# Designing a nanobody against a bacterial nucleotidyltransferase family protein

The target is a nucleotidyltransferase family protein from a Caldilineaceae bacterium. Its site spans helices, loops and a strand, mixing acidic side chains with hydrophobic patches.

Target sequence: MIQENAFAAVLDALNALEIPYMIVGSYASNYWGRPRMTHDADLVVELNASQATDPAQRLADEFHAPDFVIQEAAERGNHFNAIHLDTSFKIDFWLRKQTDYEEICFSRRVLGTMFERKVWLTSAEDIILSKLLWYKMSPVLDRQLQWDCLVDDGVNTTVVNKPKLLERIG

Starting nanobody: QVQLVESGGGLVQAGGSLRLSCAASGFTFSSRLMYWYRQAPGKEREWVAAINKSGSKAEYADSVKGRFTISRDNAKNTVYLQMNSLKPEDTAVYYCYVYLPGSYWGQGTQVTVSA

Here is the predicted structure of the unmutated complex.
Amino acid sequence: MIQENAFAAVLDALNALEIPYMIVGSYASNYWGRPRMTHDADLVVELNASQATDPAQRLADEFHAPDFVIQEAAERGNHFNAIHLDTSFKIDFWLRKQTDYEEICFSRRVLGTMFERKVWLTSAEDIILSKLLWYKMSPVLDRQLQWDCLVDDGVNTTVVNKPKLLERIG
Amino acid sequence: QVQLVESGGGLVQAGGSLRLSCAASGFTFSSRLMYWYRQAPGKEREWVAAINKSGSKAEYADSVKGRFTISRDNAKNTVYLQMNSLKPEDTAVYYCYVYLPGSYWGQGTQVTVSA
């Protein structure tokens, strides 16, 4: 609950500054699937080095995330973290890479509700796609078989748009 | 005028200890997070440690966890870095840092760890 307040404060800052982002990783998987305990939050963000100061200033009272750290990450296309010192809660920010895959996934982000707020999340279909890519699945045997594997991994299939997912797999 | 003045650096053998101090003035010290950074020759400045407003919680870079301890005394407007089990890789200029609107750095104190 205190960690959720820390994450919510970051999301409020990104929303207020209109910095494009999406929640990925464990929090996104929990949103679309069966909740599990998680220690860290992950965001993909779109910001350039000149945009570093405003989020740093908004977070400075409680988070370790100074503007030059954000600026350096943006210049290198890398990542940085913001650590909420009072709770040790860590939020990893991944700068969106300029690959076709990541641009398309970012464009497919969806609005959802988390912590009683409107927030941007990766789609349930793109979570499944990223898990398939991570598992390095062998030659496609049957899309139903791939679907059944993801259900066993705890993805809530009732919220997944199967036609969209099949299109994305190609 | 914001001022951060580090002291306590020096030459020490590997395995030894040093305690750095940073005297702060020109802002409400107890209302701000405080930080230590360091910069080795030819390298970029890197984060070492951070401490919350009260001094009750701290975070560390992986390279120093278990060896370094940050602390603060809000009555003296001073932040400290206790460095134990020093290694030659810890050789650097150590900087006290605060983020107000804008970044403020001390002048730094040299720590040299000989083999």
């Amino acid at each position: 609950m205190i960690q959720e307040n820390a994450f919510a404060a970051v999301l409020d800052a990104l929303n207020a500054l209109e910095i494009p982002y999406m929640i990925v990783g464990s929090y996104a998987s929990n949103y679309w699937g069966r909740p599990r305990m998680t220690h860290d939050a992950d965001l993909v963000v779109e910001l350039n080095a000149s945009q570093a100061t405003d989020p740093a200033q908004r977070l400075a009272d409680e988070f370790h995330a100074p503007d030059f750290v954000i600026q350096e990450a943006a210049e290198r296309g890398n990542h940085f973290n913001a650590i909420h010192l009072d709770t040790s809660f860590k939020i990893d920010f991944w700068l969106r890479k300029q690959t076709d895959y990541e641009e398309i996934c970012f464009s497919r982000r969806v609005l959802g509700t988390m912590f009683e707020r409107k927030v941007w999340l990766t789609s349930a279909e793109d979570i499944i796609l990223s898990k398939l890519l991570w598992y390095k699945m062998s030659p496609v045997l049957d899309r139903q078989l791939q679907w059944d594997c993801l259900v066993d991994d705890g993805v809530n299939t009732t919220v997944v748009n199967k036609p969209k997912l099949l299109e994305r797999i190609g | 005028q914001v001022q951060l003045v580090e002291s306590g650096g020096g030459l020490v053998q590997a395995g030894g200890s040093l305690r750095l101090s940073c005297a702060a003035s020109g802002f409400t010290f107890s209302s701000r997070l405080m930080y230590w950074y360091r910069q080795a020759p030819g390298k970029e400045r890197e984060w070492v440690a951070a401490i919350n407003k009260s001094g009750s919680k701290a975070e560390y870079a992986d390279s120093v966890k278990g060896r370094f301890t940050i602390s603060r005394d809000n009555a003296k407007n001073t932040v400290y870095l206790q460095m134990n089990s020093l290694k030659p890789e810890d050789t650097a200029v150590y900087y006290c840092y605060v983020y107000l609107p804008g970044s403020y750095w001390g002048q730094g104190t040299q720590v040299t760890v000989s083999a």

All structures and shifts in binding here are computed, not measured. Each mutant is built from and compared with the working design, the best so far. Residues belong to the nanobody unless called the target's, and numbering runs sequentially along each chain.

## The CDRs and the target's acidic residues

Problem: What happens to predicted binding with N52D+K53S+Y99D?

Solution: It gets much weaker, and no reliable pose emerges. Originally N52 hydrogen-bonds to target D86, K53 rests against target D61, and Y99 covers target A56, Q57, A60 and D67. Added negative charge plausibly repels this acidic surface, though no single change can be blamed.

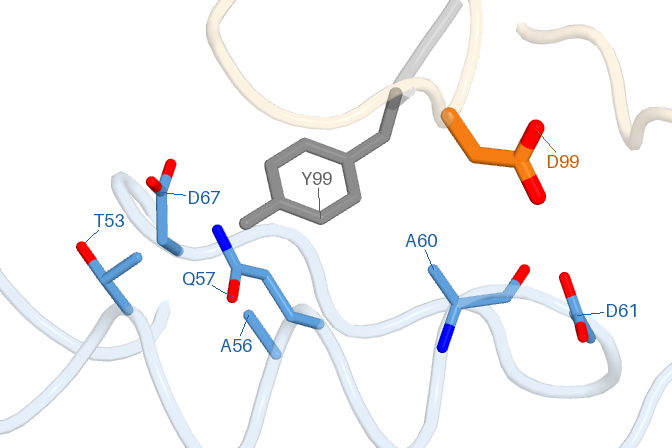
Y99D, overlaid on the earlier pose near target A60 and D67, with the old side chain gray, the new orange and target residues blue. Dashes in these pictures mark polar contacts in a single prediction; the discussion ignores those that don't recur across predictions.

Problem: Is R32T+S103T expected to bind worse?

Solution: Yes, worse. T32 loses arginine's salt bridge to target D61, although K53 forms one instead. T103 keeps a hydroxyl and the hydrogen bond to target D67. Either change could be responsible.

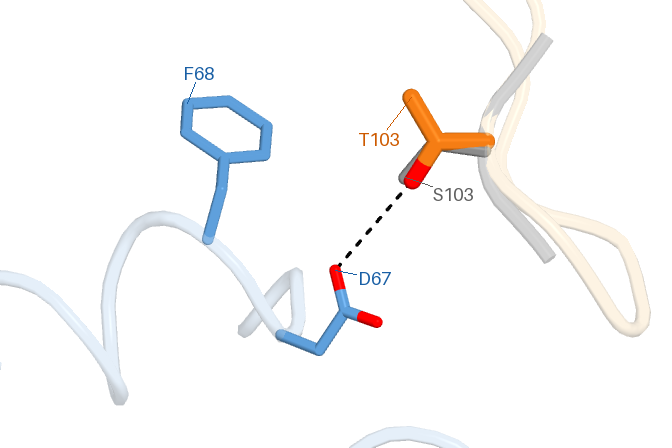
S103T beside target D67 and F68.

Problem: Would E59M help or hurt the modelled interaction?

Solution: Hurt, badly. In CDR2, E59 lies against target I83, L85 and S88, hydrogen-bonding to the last. The mutant cannot be placed with confidence, so there are no new contacts to explain the drop.

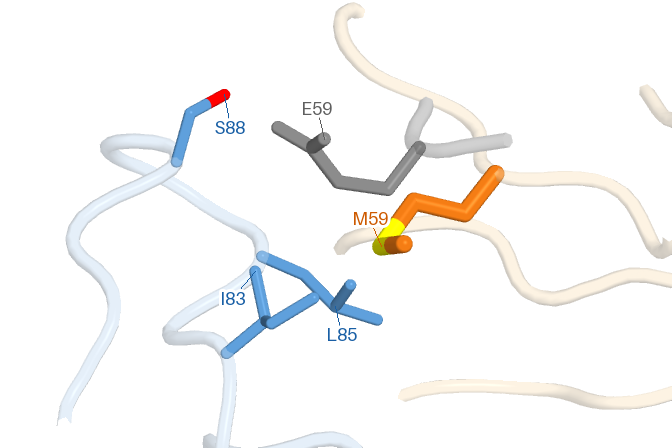
E59M beside target I83, L85 and S88.

Problem: How does predicted binding respond to P101T?

Solution: It improves, and P101T is kept. In CDR3, proline only grazes target Q57, whereas threonine's backbone hydrogen-bonds to it, perhaps because removing the ring frees the backbone. Y99 also reaches target P66, though hydrogen bonds from Y35 to target F63 and from S103 to target D67 disappear.

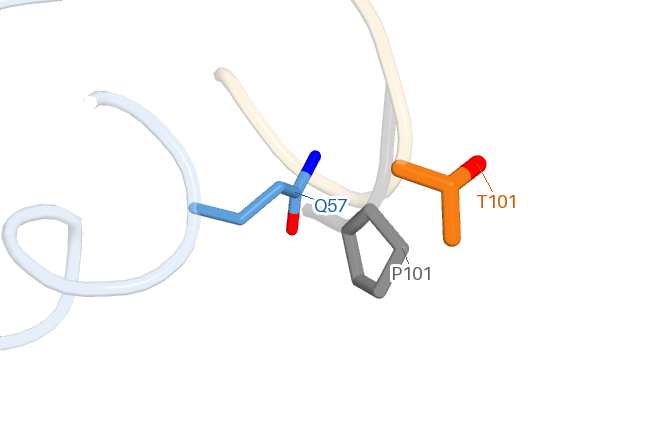
P101T beside target Q57.

Problem: Is L33F+A50P predicted to bind worse?

Solution: Yes, far worse. Position 33 in CDR1 still touches target D61, E62, F63 and L85, and position 50 in CDR2 still meets target L85. Nearby hydrogen bonds rearrange, and E59 leaves target I83. Phenylalanine's bulk or proline's rigidity may distort the fit, but the contacts do not settle it.

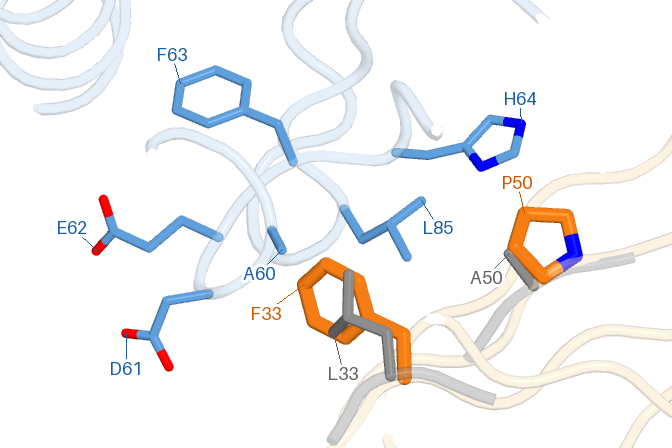
L33F+A50P beside target D61 to H64 and L85.

Problem: Would S56D+Y99Q help or hurt predicted binding?

Solution: Help, and both changes join the working design. Position 56 in CDR2 makes no lasting contact before or after. In CDR3, Q99 gives up target Q57 and P66, keeps target A56 and A60, and hydrogen-bonds to both backbone and side chain of target D67. S103 bonds to that aspartate again, while T101 trades its hydrogen bond for packing. The slimmer amide may seat the loop better, though it is not tested alone.

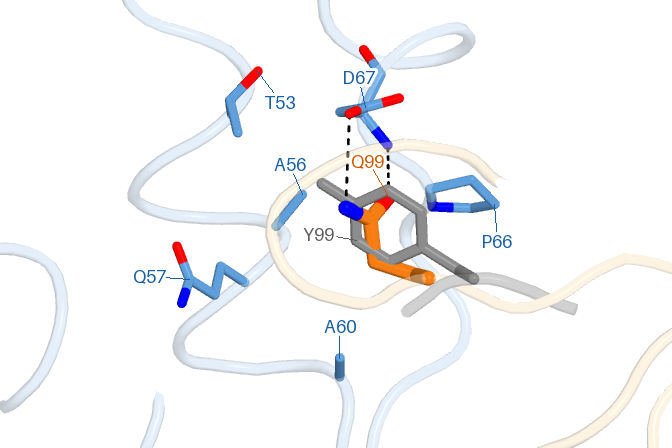
Y99Q among target A56, A60 and D67.

## CDR2 and CDR3 side chains

Problem: What does K53Q do to predicted binding?

Solution: Binding gets much weaker. Lysine's packing against target D61 becomes a hydrogen bond to that residue's backbone, while T101 and S103 each lose a contact. New salt bridges from R32 and E44 do not compensate. A positive charge may matter beside this acidic loop.

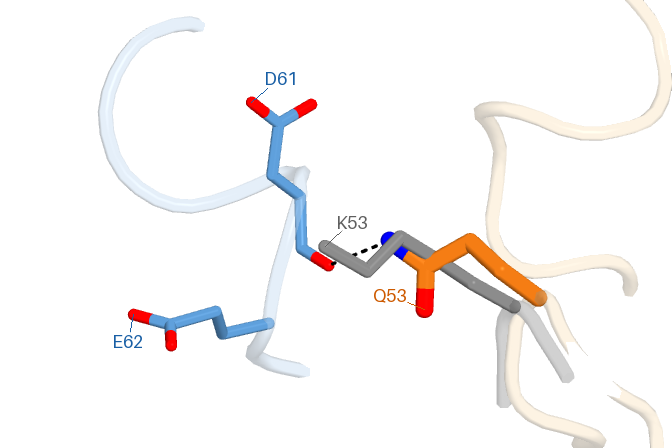
K53Q beside target D61 and E62.

Problem: Should we expect Y97F to bind worse?

Solution: No, about equally in the model, so Y97 stays. Either ring lies against target P66 and F68, suggesting that the hydroxyl contributes little.

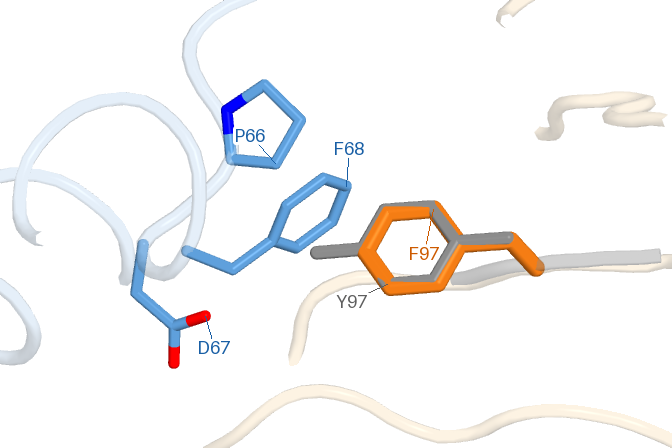
Y97F beside target P66 and F68.

Problem: Does E59Y help or hurt the computed interaction?

Solution: Hurt. Glutamate now rests on target L85, while tyrosine merely brushes target L85 and S88. The rigid ring seems to fit poorly, and a salt bridge gained between E44 and target R76 does not offset that.

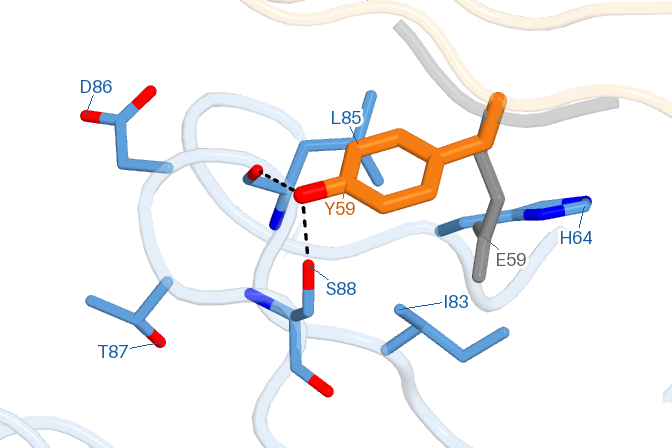
E59Y beside target L85 and S88.

Problem: What happens to modelled binding with Q99H+L100S?

Solution: It weakens sharply, and the pose shifts. H99 bonds to the backbone of target Q57 and abandons target D67, while S100 loses leucine's faint touch on target Q57. Y35 also leaves target H64. Losing glutamine's hydrogen bonds is a plausible cause.

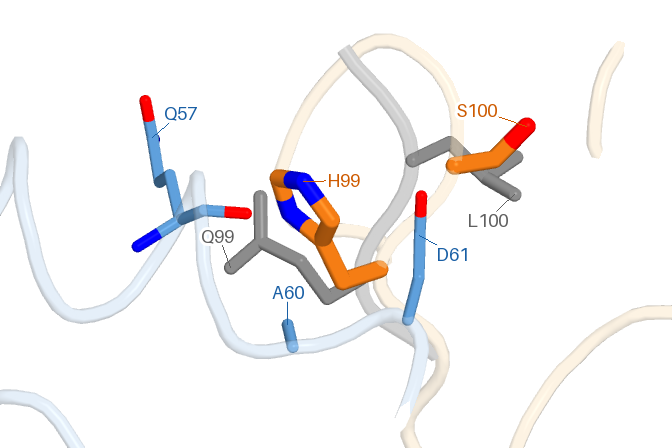
Q99H+L100S near target Q57, A60 and D61, with the old binder overlaid on the new pose.

## CDR1 and the neighbouring loops

Problem: Is S30D+L33H+Q99H predicted to bind worse?

Solution: Yes, far worse, with no dependable pose. S30 has no stable contact to lose, but L33 nestles between the target's D61 to F63 loop and L85, and Q99 holds target D67. Histidine may reproduce neither leucine's nonpolar packing nor glutamine's bonding geometry.

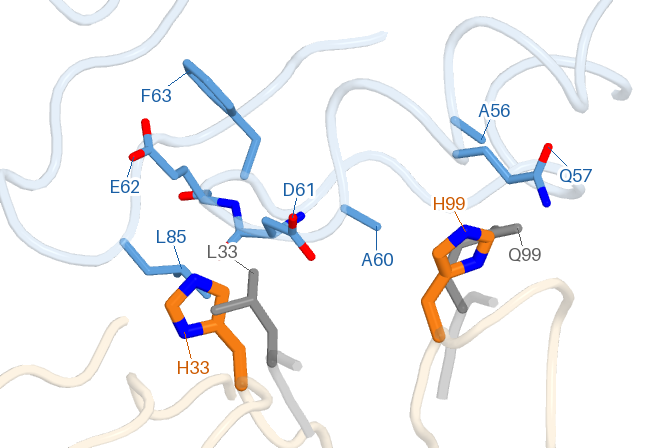
L33H+Q99H near target A60, D61, F63 and L85.

Problem: Would R32L+E59M+L100Q help or hurt the predicted interaction?

Solution: Help, and all three are carried forward. L32 keeps arginine's current contact with target A60, and Q100, like leucine, only skims target Q57. Flexible, nonpolar M59 reaches target I83 as well as L85. L33 gains a backbone hydrogen bond with target A60 and contact with target H64, while K53 leaves target D61. Since E59M alone hurts the starting design, its effect apparently depends on the surrounding sequence.

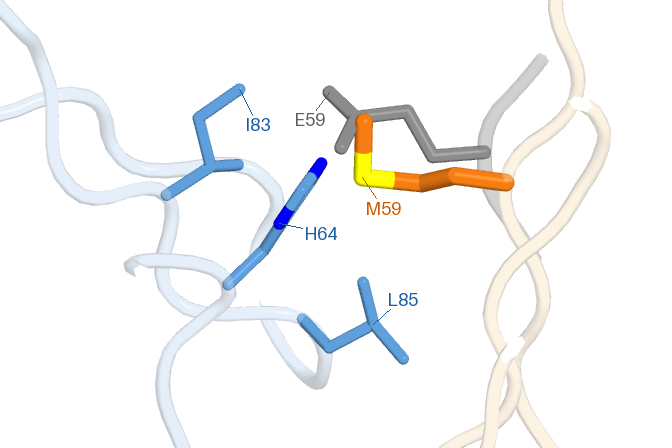
E59M beside target H64, I83 and L85.

Problem: What becomes of predicted binding with S31Q+L33V?

Solution: It falls steeply, leaving no trustworthy pose. S31 hardly meets target D61, whereas L33 spans target A60 to H64 and L85. Valine may be too short for that space, although S31Q could contribute.

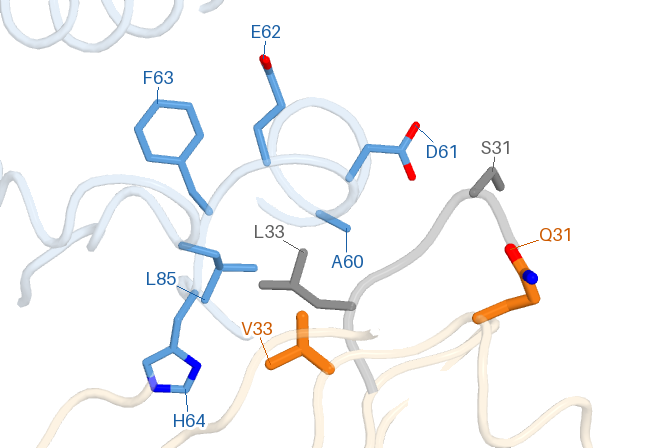
S31Q+L33V near target A60 to H64 and L85.

Problem: Is Y35N+S103K expected to bind worse?

Solution: Yes, much worse, and its placement is uncertain. Y35 leans on target H64, and S103 hydrogen-bonds to target D67. Asparagine may lack the reach, and lysine, despite its complementary charge, may be too long.

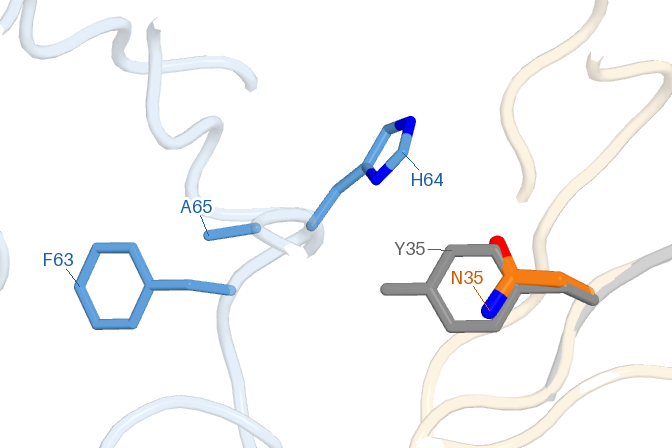
Y35N overlaid on the earlier pose, near target F63, H64 and A65.

Problem: Would G102H help or hurt modelled binding?

Solution: Hurt. Either residue at this CDR3 position only grazes target T53 and D67, although L33 loses contact with target H64. The local contacts offer no explanation; the loop may need glycine's flexibility.

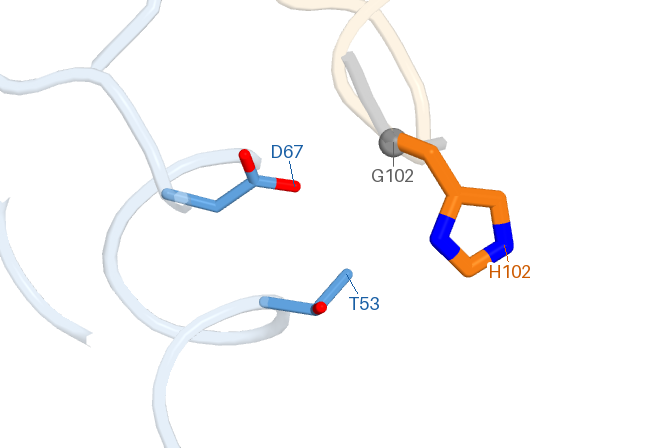
G102H beside target T53 and D67.

Problem: What happens to computed binding with L33H+T101S+G102S?

Solution: It gets far weaker, without a convincing pose. T101 and G102 touch the target only lightly, so suspicion falls on replacing the well-packed L33 with a polar ring, though losing glycine may also matter.

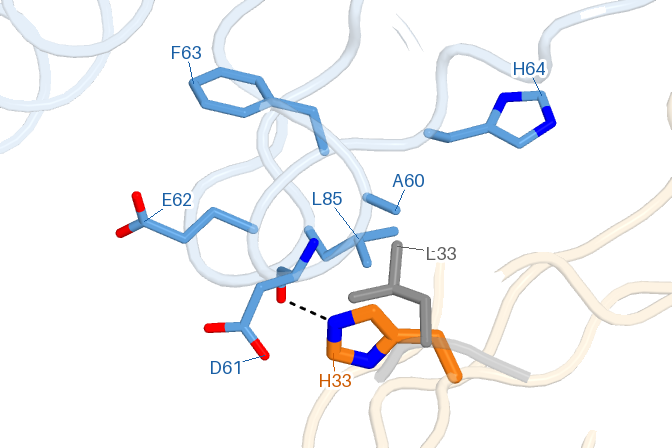
L33H beside target A60 to H64 and L85.

Problem: Is L33H+M59E+Q99H predicted to bind worse?

Solution: Yes, far worse, and no pose is credible. The changes replace nonpolar L33 and M59, which both touch target L85, along with the amide holding target D67. Their separate costs cannot be told apart.

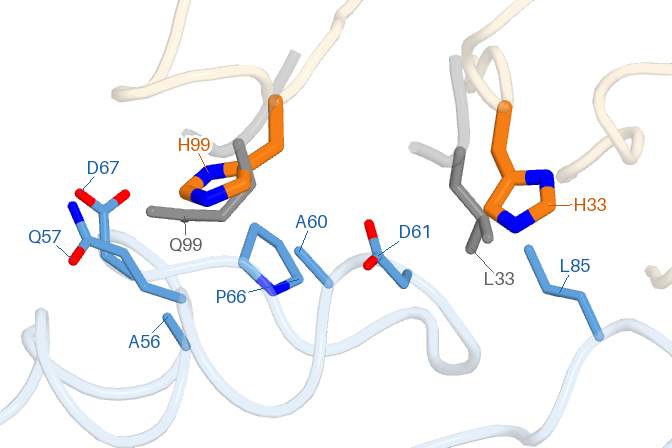
L33H+Q99H near target A60, D61, D67 and L85.

## The whole interface

The best design carries R32L+S56D+E59M+Y99Q+L100Q+P101T. It is predicted to bind far better than the start, with a confidently modelled interface.

Final sequence: QVQLVESGGGLVQAGGSLRLSCAASGFTFSSLLMYWYRQAPGKEREWVAAINKSGDKAMYADSVKGRFTISRDNAKNTVYLQMNSLKPEDTAVYYCYVQQTGSYWGQGTQVTVSA

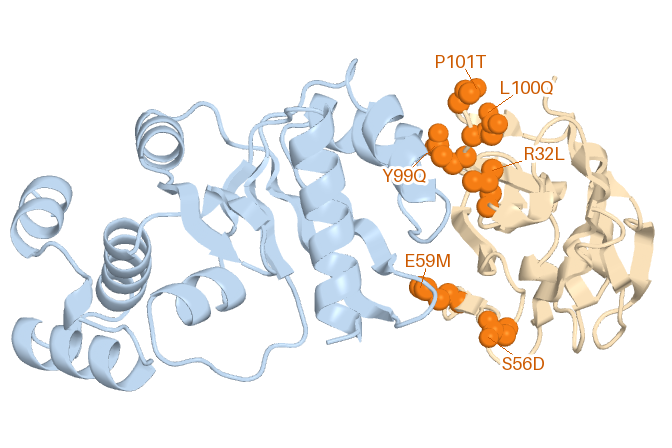
The final complex, with the target pale blue, the binder pale orange and the changed side chains as orange spheres.

The predictions favor leucine at 33 against the target's A60 to H64 stretch, with Y35 beside it, and glutamine at 99 and serine at 103 hydrogen-bonding to target D67. Aromatic Y37, Y97 and W105 surround target F68, with phenylalanine serving equally at 97. A50 and N52 meet target L85, and N52 also bonds to target D86. Methionine at 59 covers target I83 and L85, but is favored only alongside other changes.

They also favor keeping K53 and G102, despite their sparse final contacts, and avoiding tyrosine at 59. Combinations that replace L33, put histidine at 99, or bring aspartates to 52 and 99 against this acidic surface all fare poorly.